Student: The target is a PqqD family protein from the TACK group, with this sequence: MAAEKLFRRGQLGETPQGEKLLVNDKGMAYLVSDPVIAIWSSFEGNTPEEVVQEVAAVIGRDPSEVREPIMQIVSQLKEAELLAPGE

The starting nanobody, numbered sequentially along its chain, is: EVQLVESGGGLVQPGGSLRLSCAASGFSISDYSMAWFRQAPGKEREFVAESDEDGRLDYGASVVGRFTMSRDDSKNTVYLQMNSLRAEDTAVYYCAAFRRHPTYLSRIYWGQGTLVTVSS

A model of the two together, with the target as the first chain:
Amino acid sequence: MAAEKLFRRGQLGETPQGEKLLVNDKGMAYLVSDPVIAIWSSFEGNTPEEVVQEVAAVIGRDPSEVREPIMQIVSQLKEAELLAPGE
Amino acid sequence: EVQLVESGGGLVQPGGSLRLSCAASGFSISDYSMAWFRQAPGKEREFVAESDEDGRLDYGASVVGRFTMSRDDSKNTVYLQMNSLRAEDTAVYYCAAFRRHPTYLSRIYWGQGTLVTVSS
């Protein structure tokens, strides 16, 4: 269940060519797209389902249309140590 | 387990040539975009060349026409042929690997670098 509140970690950066990066606290860099940055930026003590609802409302879609992609993004961000539970 | 090892750096005169190699282990380069970057002391890391998963090549403006990147999937190695070298090409050259398709996040793997010095 996605009831766990998550906080974004790391910093946003760019390659010299202007490609967007997220860099975790261990210095590992990940190439990311704008949708991934938007999802990552939304986490300030939110559950993934809350972010699903917010994104769906903003883009005018049913939450069911965006839930799976967002949950996959959240899973990858957690694995990359770019999202984590509170202290 | 993933490892990129650059070689072929050294001292060369202006106008000379060098060929850099980057040997990969722990993965197959056929599944990755491979790239060269460089960093001179006190400067930002600069894009040099990329060979994507489909073999499409792209070059930085400062090296177009002088450098050629290639890959040899059978040796799991990429190369950078550097011709018409200039003092401005002096830098540590880094090999990088990443995927551009179809993932939400792609970790960038870096080698340790090989020093190229072009002395005038």

How does it sit?

Tutor: Mostly through CDR3. The backbones of binder Ser106 and Ile108 hydrogen-bond to target strand residues Leu31 and Ala29. Binder Tyr104 and Leu105 reach the target's helices around Val36 and Gln76, while Arg100 forms a salt bridge with target Glu19. Framework Phe47 touches target Gln17. All the structures here, and all verdicts on whether binding rises, falls or holds, are computed rather than measured.

Student: What does P102F+L105M do in CDR3?

Tutor: It is predicted to boost binding, and this candidate becomes the reference. Pro102 has no stable contact, whereas Phe102 lies against target Leu31 and Val32. Met105 keeps leucine's contacts with target Tyr30, Gln76 and Leu77, trades Val36 for Val32, and loses a backbone hydrogen bond to Gln76. Binder Tyr104 gains hydrogen bonds to target Gln72 and the Ser33 backbone. Added hydrophobic burial may help, but neither substitution can take the credit alone.

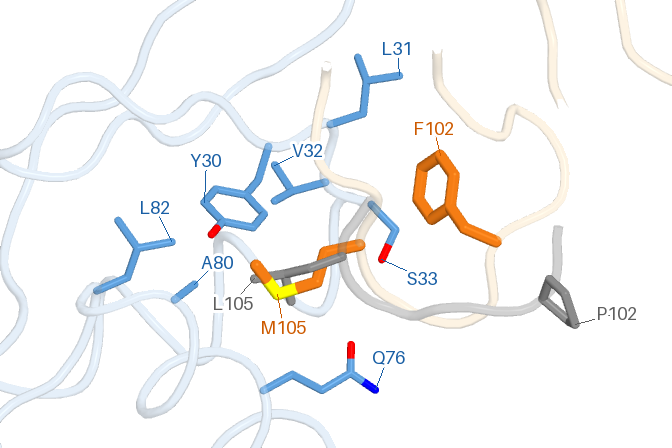
P102F+L105M near target Tyr30, Leu31, Val32 and Gln76, with old side chains gray, new ones orange and target residues blue. These views use one predicted model apiece and draw its polar contacts as dashes; the text counts only contacts that most of the models share.

Student: And R100Q, in the same loop?

Tutor: That is predicted to diminish binding. Arginine pairs with target Glu19, and neutral glutamine cannot supply that charge attraction, although the candidate's pose is too uncertain to read.

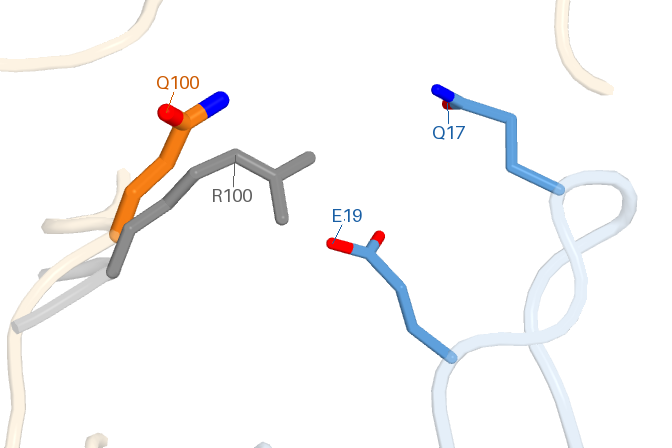
R100Q beside target Gln17 and Glu19.

Student: How does F102Y+Y104P fare?

Tutor: The pair is predicted to be harmful. Tyr102 fails to hold phenylalanine's contacts with target Leu31 and Val32. Pro104 still hydrogen-bonds to target Ser33 through its backbone and touches Ile73, but gives up Val36, Gln72 and Gln76. Both positions lose packing, so either could be responsible.

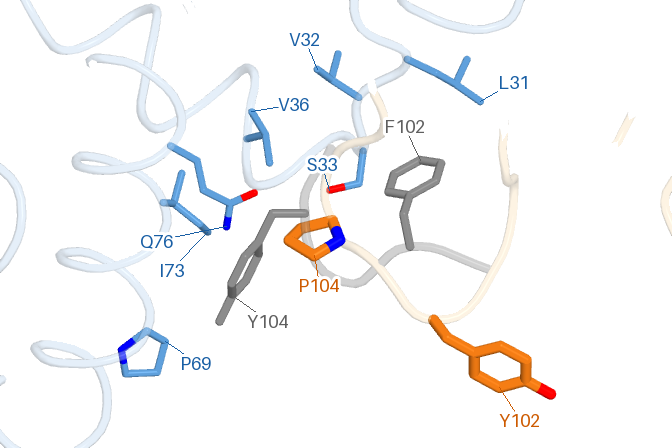
F102Y+Y104P with target Leu31, Val32, Ser33, Ile73 and Gln76.

Student: What about F102M?

Tutor: It is predicted to diminish binding. Methionine makes no lasting contact where phenylalanine covers target Leu31 and Val32, and binder Tyr104 loses target Val36. A flexible chain probably supports this stretch less well than a flat ring.

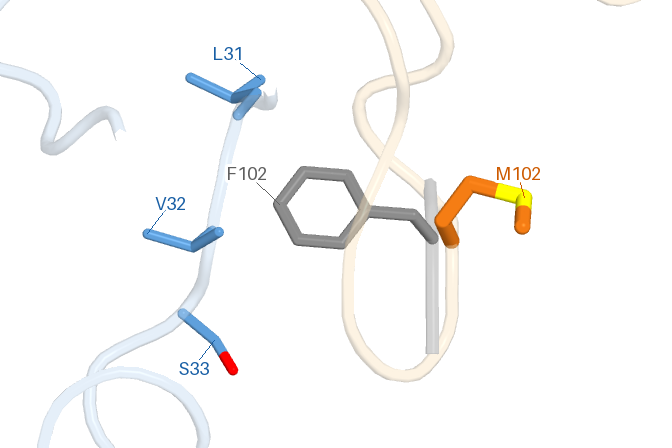
F102M near target Leu31, Val32 and Ser33.

Student: What happens with S106K, further along CDR3?

Tutor: It is predicted to diminish binding sharply, and no reliable pose emerges. Ser106 binds target Leu31 backbone to backbone, which lysine could do too, so that contact doesn't explain the loss. Perhaps a long side chain lacks room.

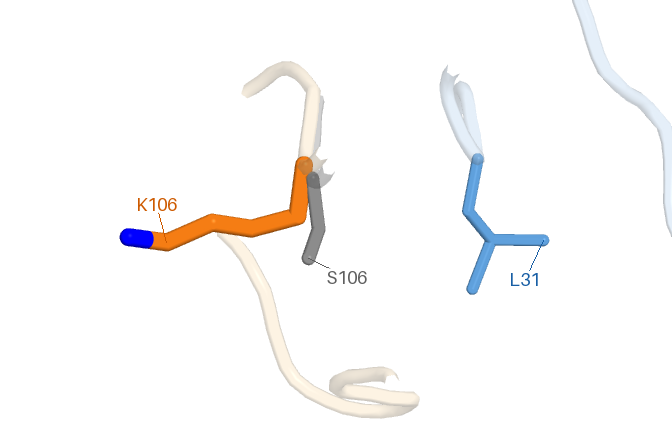
S106K beside target Leu31.

Student: And I108K?

Tutor: This is predicted to be very harmful. Ile108 pairs with the backbone of target Ala29 and rests against Leu31. Lysine's placement is uncertain, but bringing a charge to that nonpolar surface is probably costly.

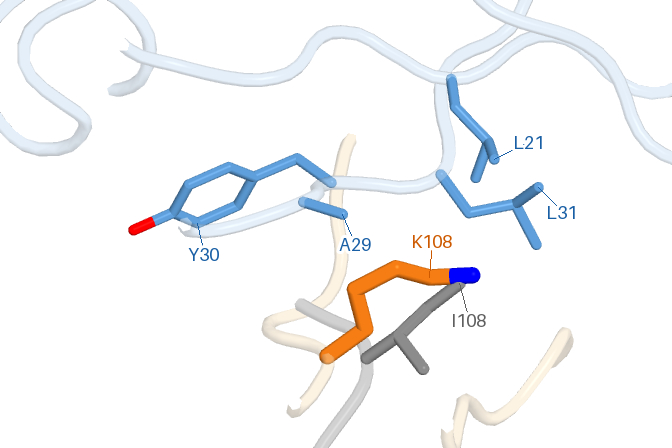
I108K with target Leu21, Ala29, Tyr30 and Leu31.

Student: What does R100F give?

Tutor: It is predicted to diminish binding greatly, with no dependable pose. Phenylalanine offers neither charge nor hydrogen bonds to target Glu19, so the missing salt bridge is a likely cause.

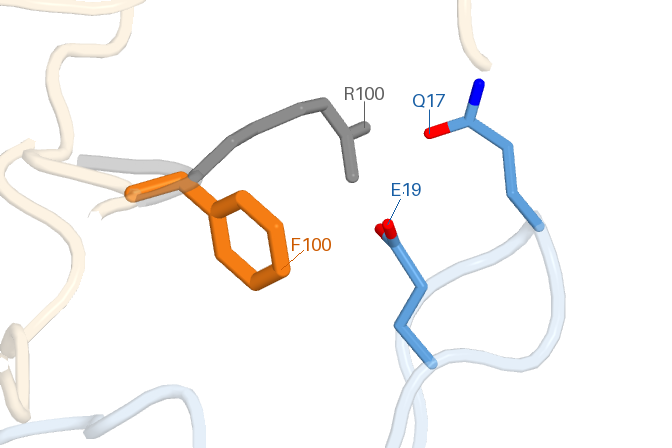
R100F laid onto the earlier design's pose, near target Gln17 and Glu19.

Student: How about D58G+Y104F, spanning CDR2 and CDR3?

Tutor: Together they are predicted to be harmful, and the pose is doubtful. Asp58 has no consistent target contact, though glycine might loosen CDR2. Phenylalanine lacks the hydroxyl with which Tyr104 can hydrogen-bond to target Gln72. These effects cannot be separated.

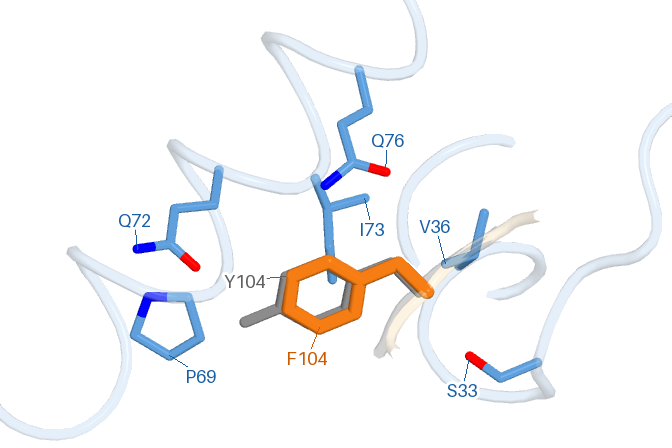
Y104F among target Ser33, Val36, Gln72, Ile73 and Gln76.

Student: And Y104N?

Tutor: Asparagine is predicted to boost binding, so it joins Phe102 and Met105 in the reference. Like tyrosine, it pairs with the backbone of target Ser33 and touches Val36, Ile73 and Gln76. It drops Gln72 and hydrogen-bonds to Gln76 instead. A compact amide apparently suits this partly polar helix surface, with no ring required.

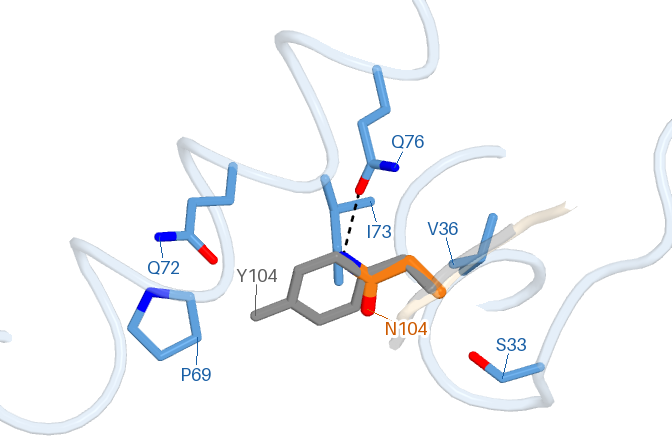
Y104N among target Ser33, Val36, Gln72, Ile73 and Gln76.

Student: What comes of F102H+T103S?

Tutor: The combination is predicted to be strongly harmful, and its pose is unresolved. Histidine is more polar than the phenylalanine covering target Leu31 and Val32, while Thr103 only grazes target Gln76. That makes histidine the likelier culprit, but the substitutions aren't isolated.

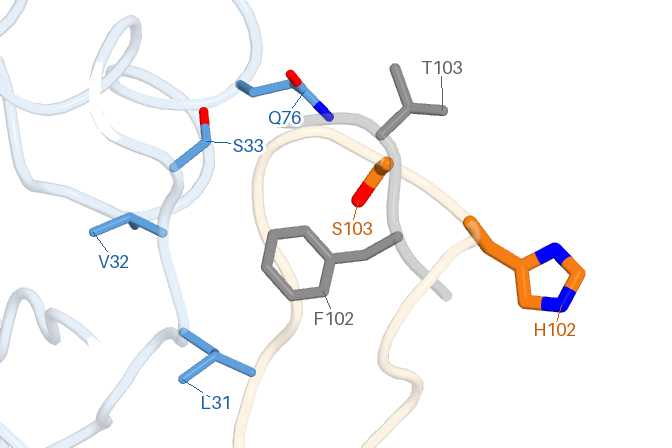
F102H+T103S near target Leu31, Val32, Ser33 and Gln76.

Student: What is the outcome for M105Q?

Tutor: It is predicted to diminish binding steeply. Met105 nestles among target Tyr30, Val32, Gln76 and Leu77, between strand and helix. Glutamine yields no trustworthy pose. It is similar in length, so its polarity probably conflicts with this largely hydrophobic site.

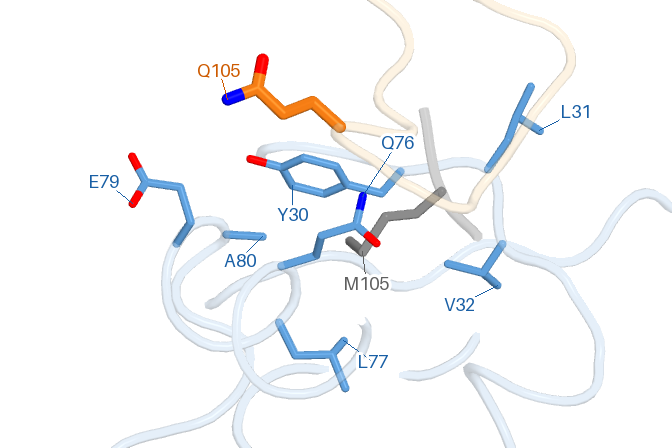
M105Q laid onto the earlier design's pose, near target Tyr30, Val32, Gln76 and Leu77.

Student: And S106Y?

Tutor: Tyrosine there is predicted to be very harmful, and the complex cannot be placed reliably. Tyrosine and lysine differ chemically, yet both are much larger than serine. That suggests bulk disturbs the backbone pairing with target Leu31.

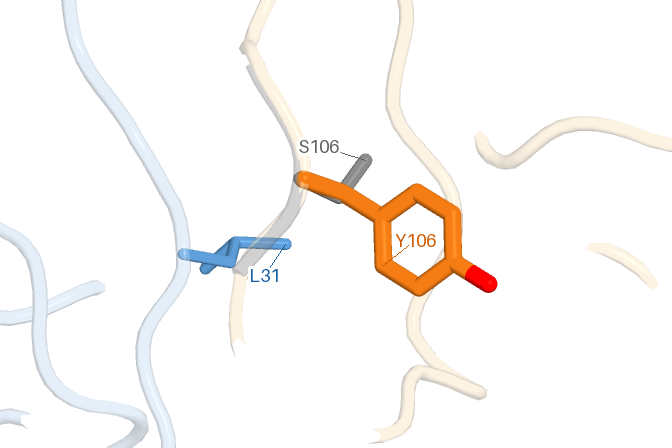
S106Y beside target Leu31.

Student: How does M105Y do?

Tutor: It is predicted to diminish binding heavily, again without a credible pose. The site by target Tyr30 and Leu77 accommodates leucine and methionine, but a rigid ring with a hydroxyl may be too broad or too polar.

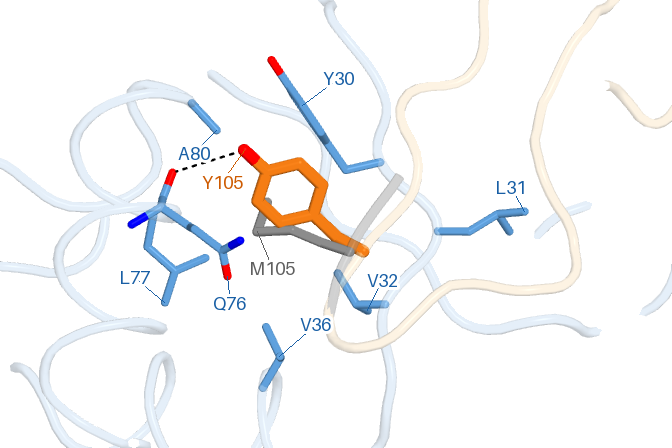
M105Y with target Tyr30, Val32, Val36, Gln76 and Leu77.

Student: What about F102L?

Tutor: Leucine is predicted to be severely harmful, and its pose is unclear. Methionine also falls short here, so hydrophobicity alone seems insufficient. Target Leu31 and Val32 may prefer phenylalanine's flat, nonpolar face.

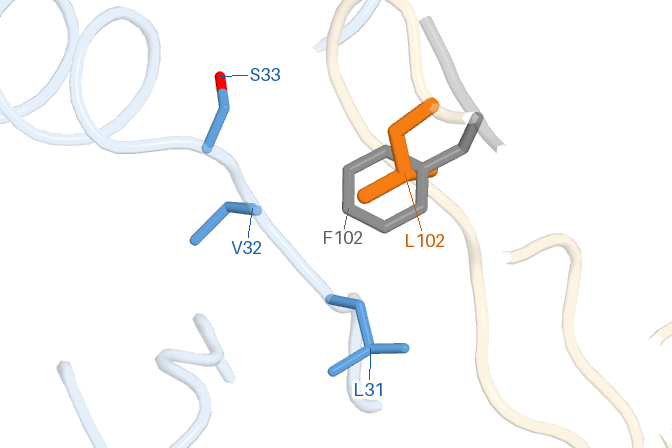
F102L near target Leu31, Val32 and Ser33.

Student: And R100M?

Tutor: This substitution is predicted to diminish binding substantially, leaving the pose in doubt. Methionine mimics arginine's long stem without its charged tip. Glutamine and phenylalanine lack that charge too, which points to the salt bridge with target Glu19 as the common loss.

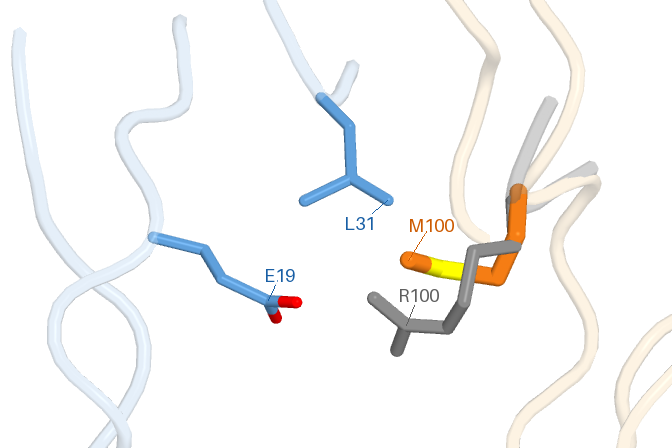
R100M near target Glu19 and Leu31.

Student: What does the neighboring R99F do?

Tutor: It is predicted to be harmless but no real help, so the reference keeps Arg99. Both side chains merely brush target Leu31, which probably explains why such different chemistry matters so little.

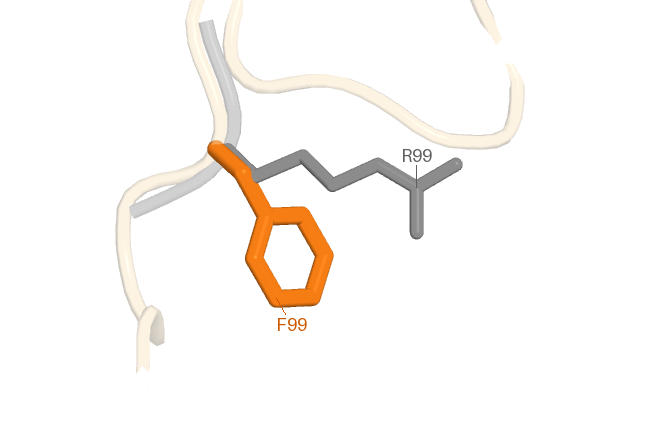
R99F, with no target residue close enough to be drawn.

Student: And I108Y?

Tutor: It is predicted to boost binding greatly and enters the reference. Tyrosine keeps isoleucine's backbone bond to target Ala29 and its contact with Leu31, and extends the packing to Thr15, Leu21 and Ala29. Binder Glu50 also gains a hydrogen bond to target Gln17, and Arg107 gains one to the Ala29 backbone. The broad ring seems to fill a mostly nonpolar patch that isoleucine only partly covers and lysine suits poorly.

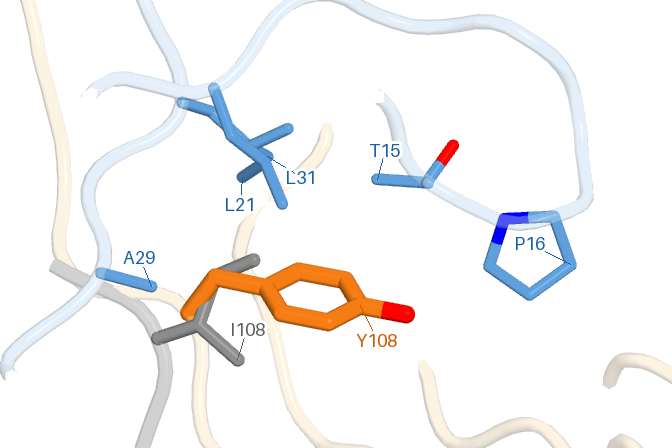
I108Y with target Thr15, Pro16, Leu21, Ala29 and Leu31.

Student: Which design is best overall?

Tutor: That candidate, carrying P102F+Y104N+L105M+I108Y. It is predicted to bind far better than the start, and its modelled interface is confident. Its sequence is: EVQLVESGGGLVQPGGSLRLSCAASGFSISDYSMAWFRQAPGKEREFVAESDEDGRLDYGASVVGRFTMSRDDSKNTVYLQMNSLRAEDTAVYYCAAFRRHFTNMSRYYWGQGTLVTVSS

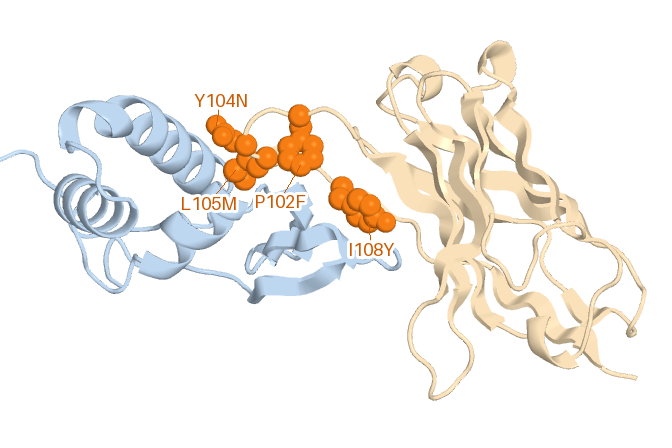
The whole final complex, with the target pale blue, the binder pale orange and side chains differing from the start as orange spheres.

Student: So what does this target want from a binder?

Tutor: The predictions favor a CDR3 whose backbone pairs with target Ala29, Leu31 and Ser33 through binder positions 108, 106 and 104. Around that pairing, they favor tyrosine at 108 to cover target Leu21 and Leu31, small serine at 106, and a pliable hydrophobe such as methionine at 105, between strand and helix. Asparagine at 104 supplies a hydrogen bond to target Gln76, phenylalanine at 102 covers Leu31 and Val32, and arginine at 100 meets Glu19.

Binder Phe98 and Arg107 add contacts along the target strand, while Phe37, Arg45, Phe47 and Glu50 hold the region around target Pro16 and Gln17, though none of these is varied. Position 99 appears tolerant. The predictions argue against neutralizing 100, swapping the ring at 102 for leucine or methionine, placing glutamine or tyrosine at 105, adding bulk at 106, or putting lysine's charge at 108.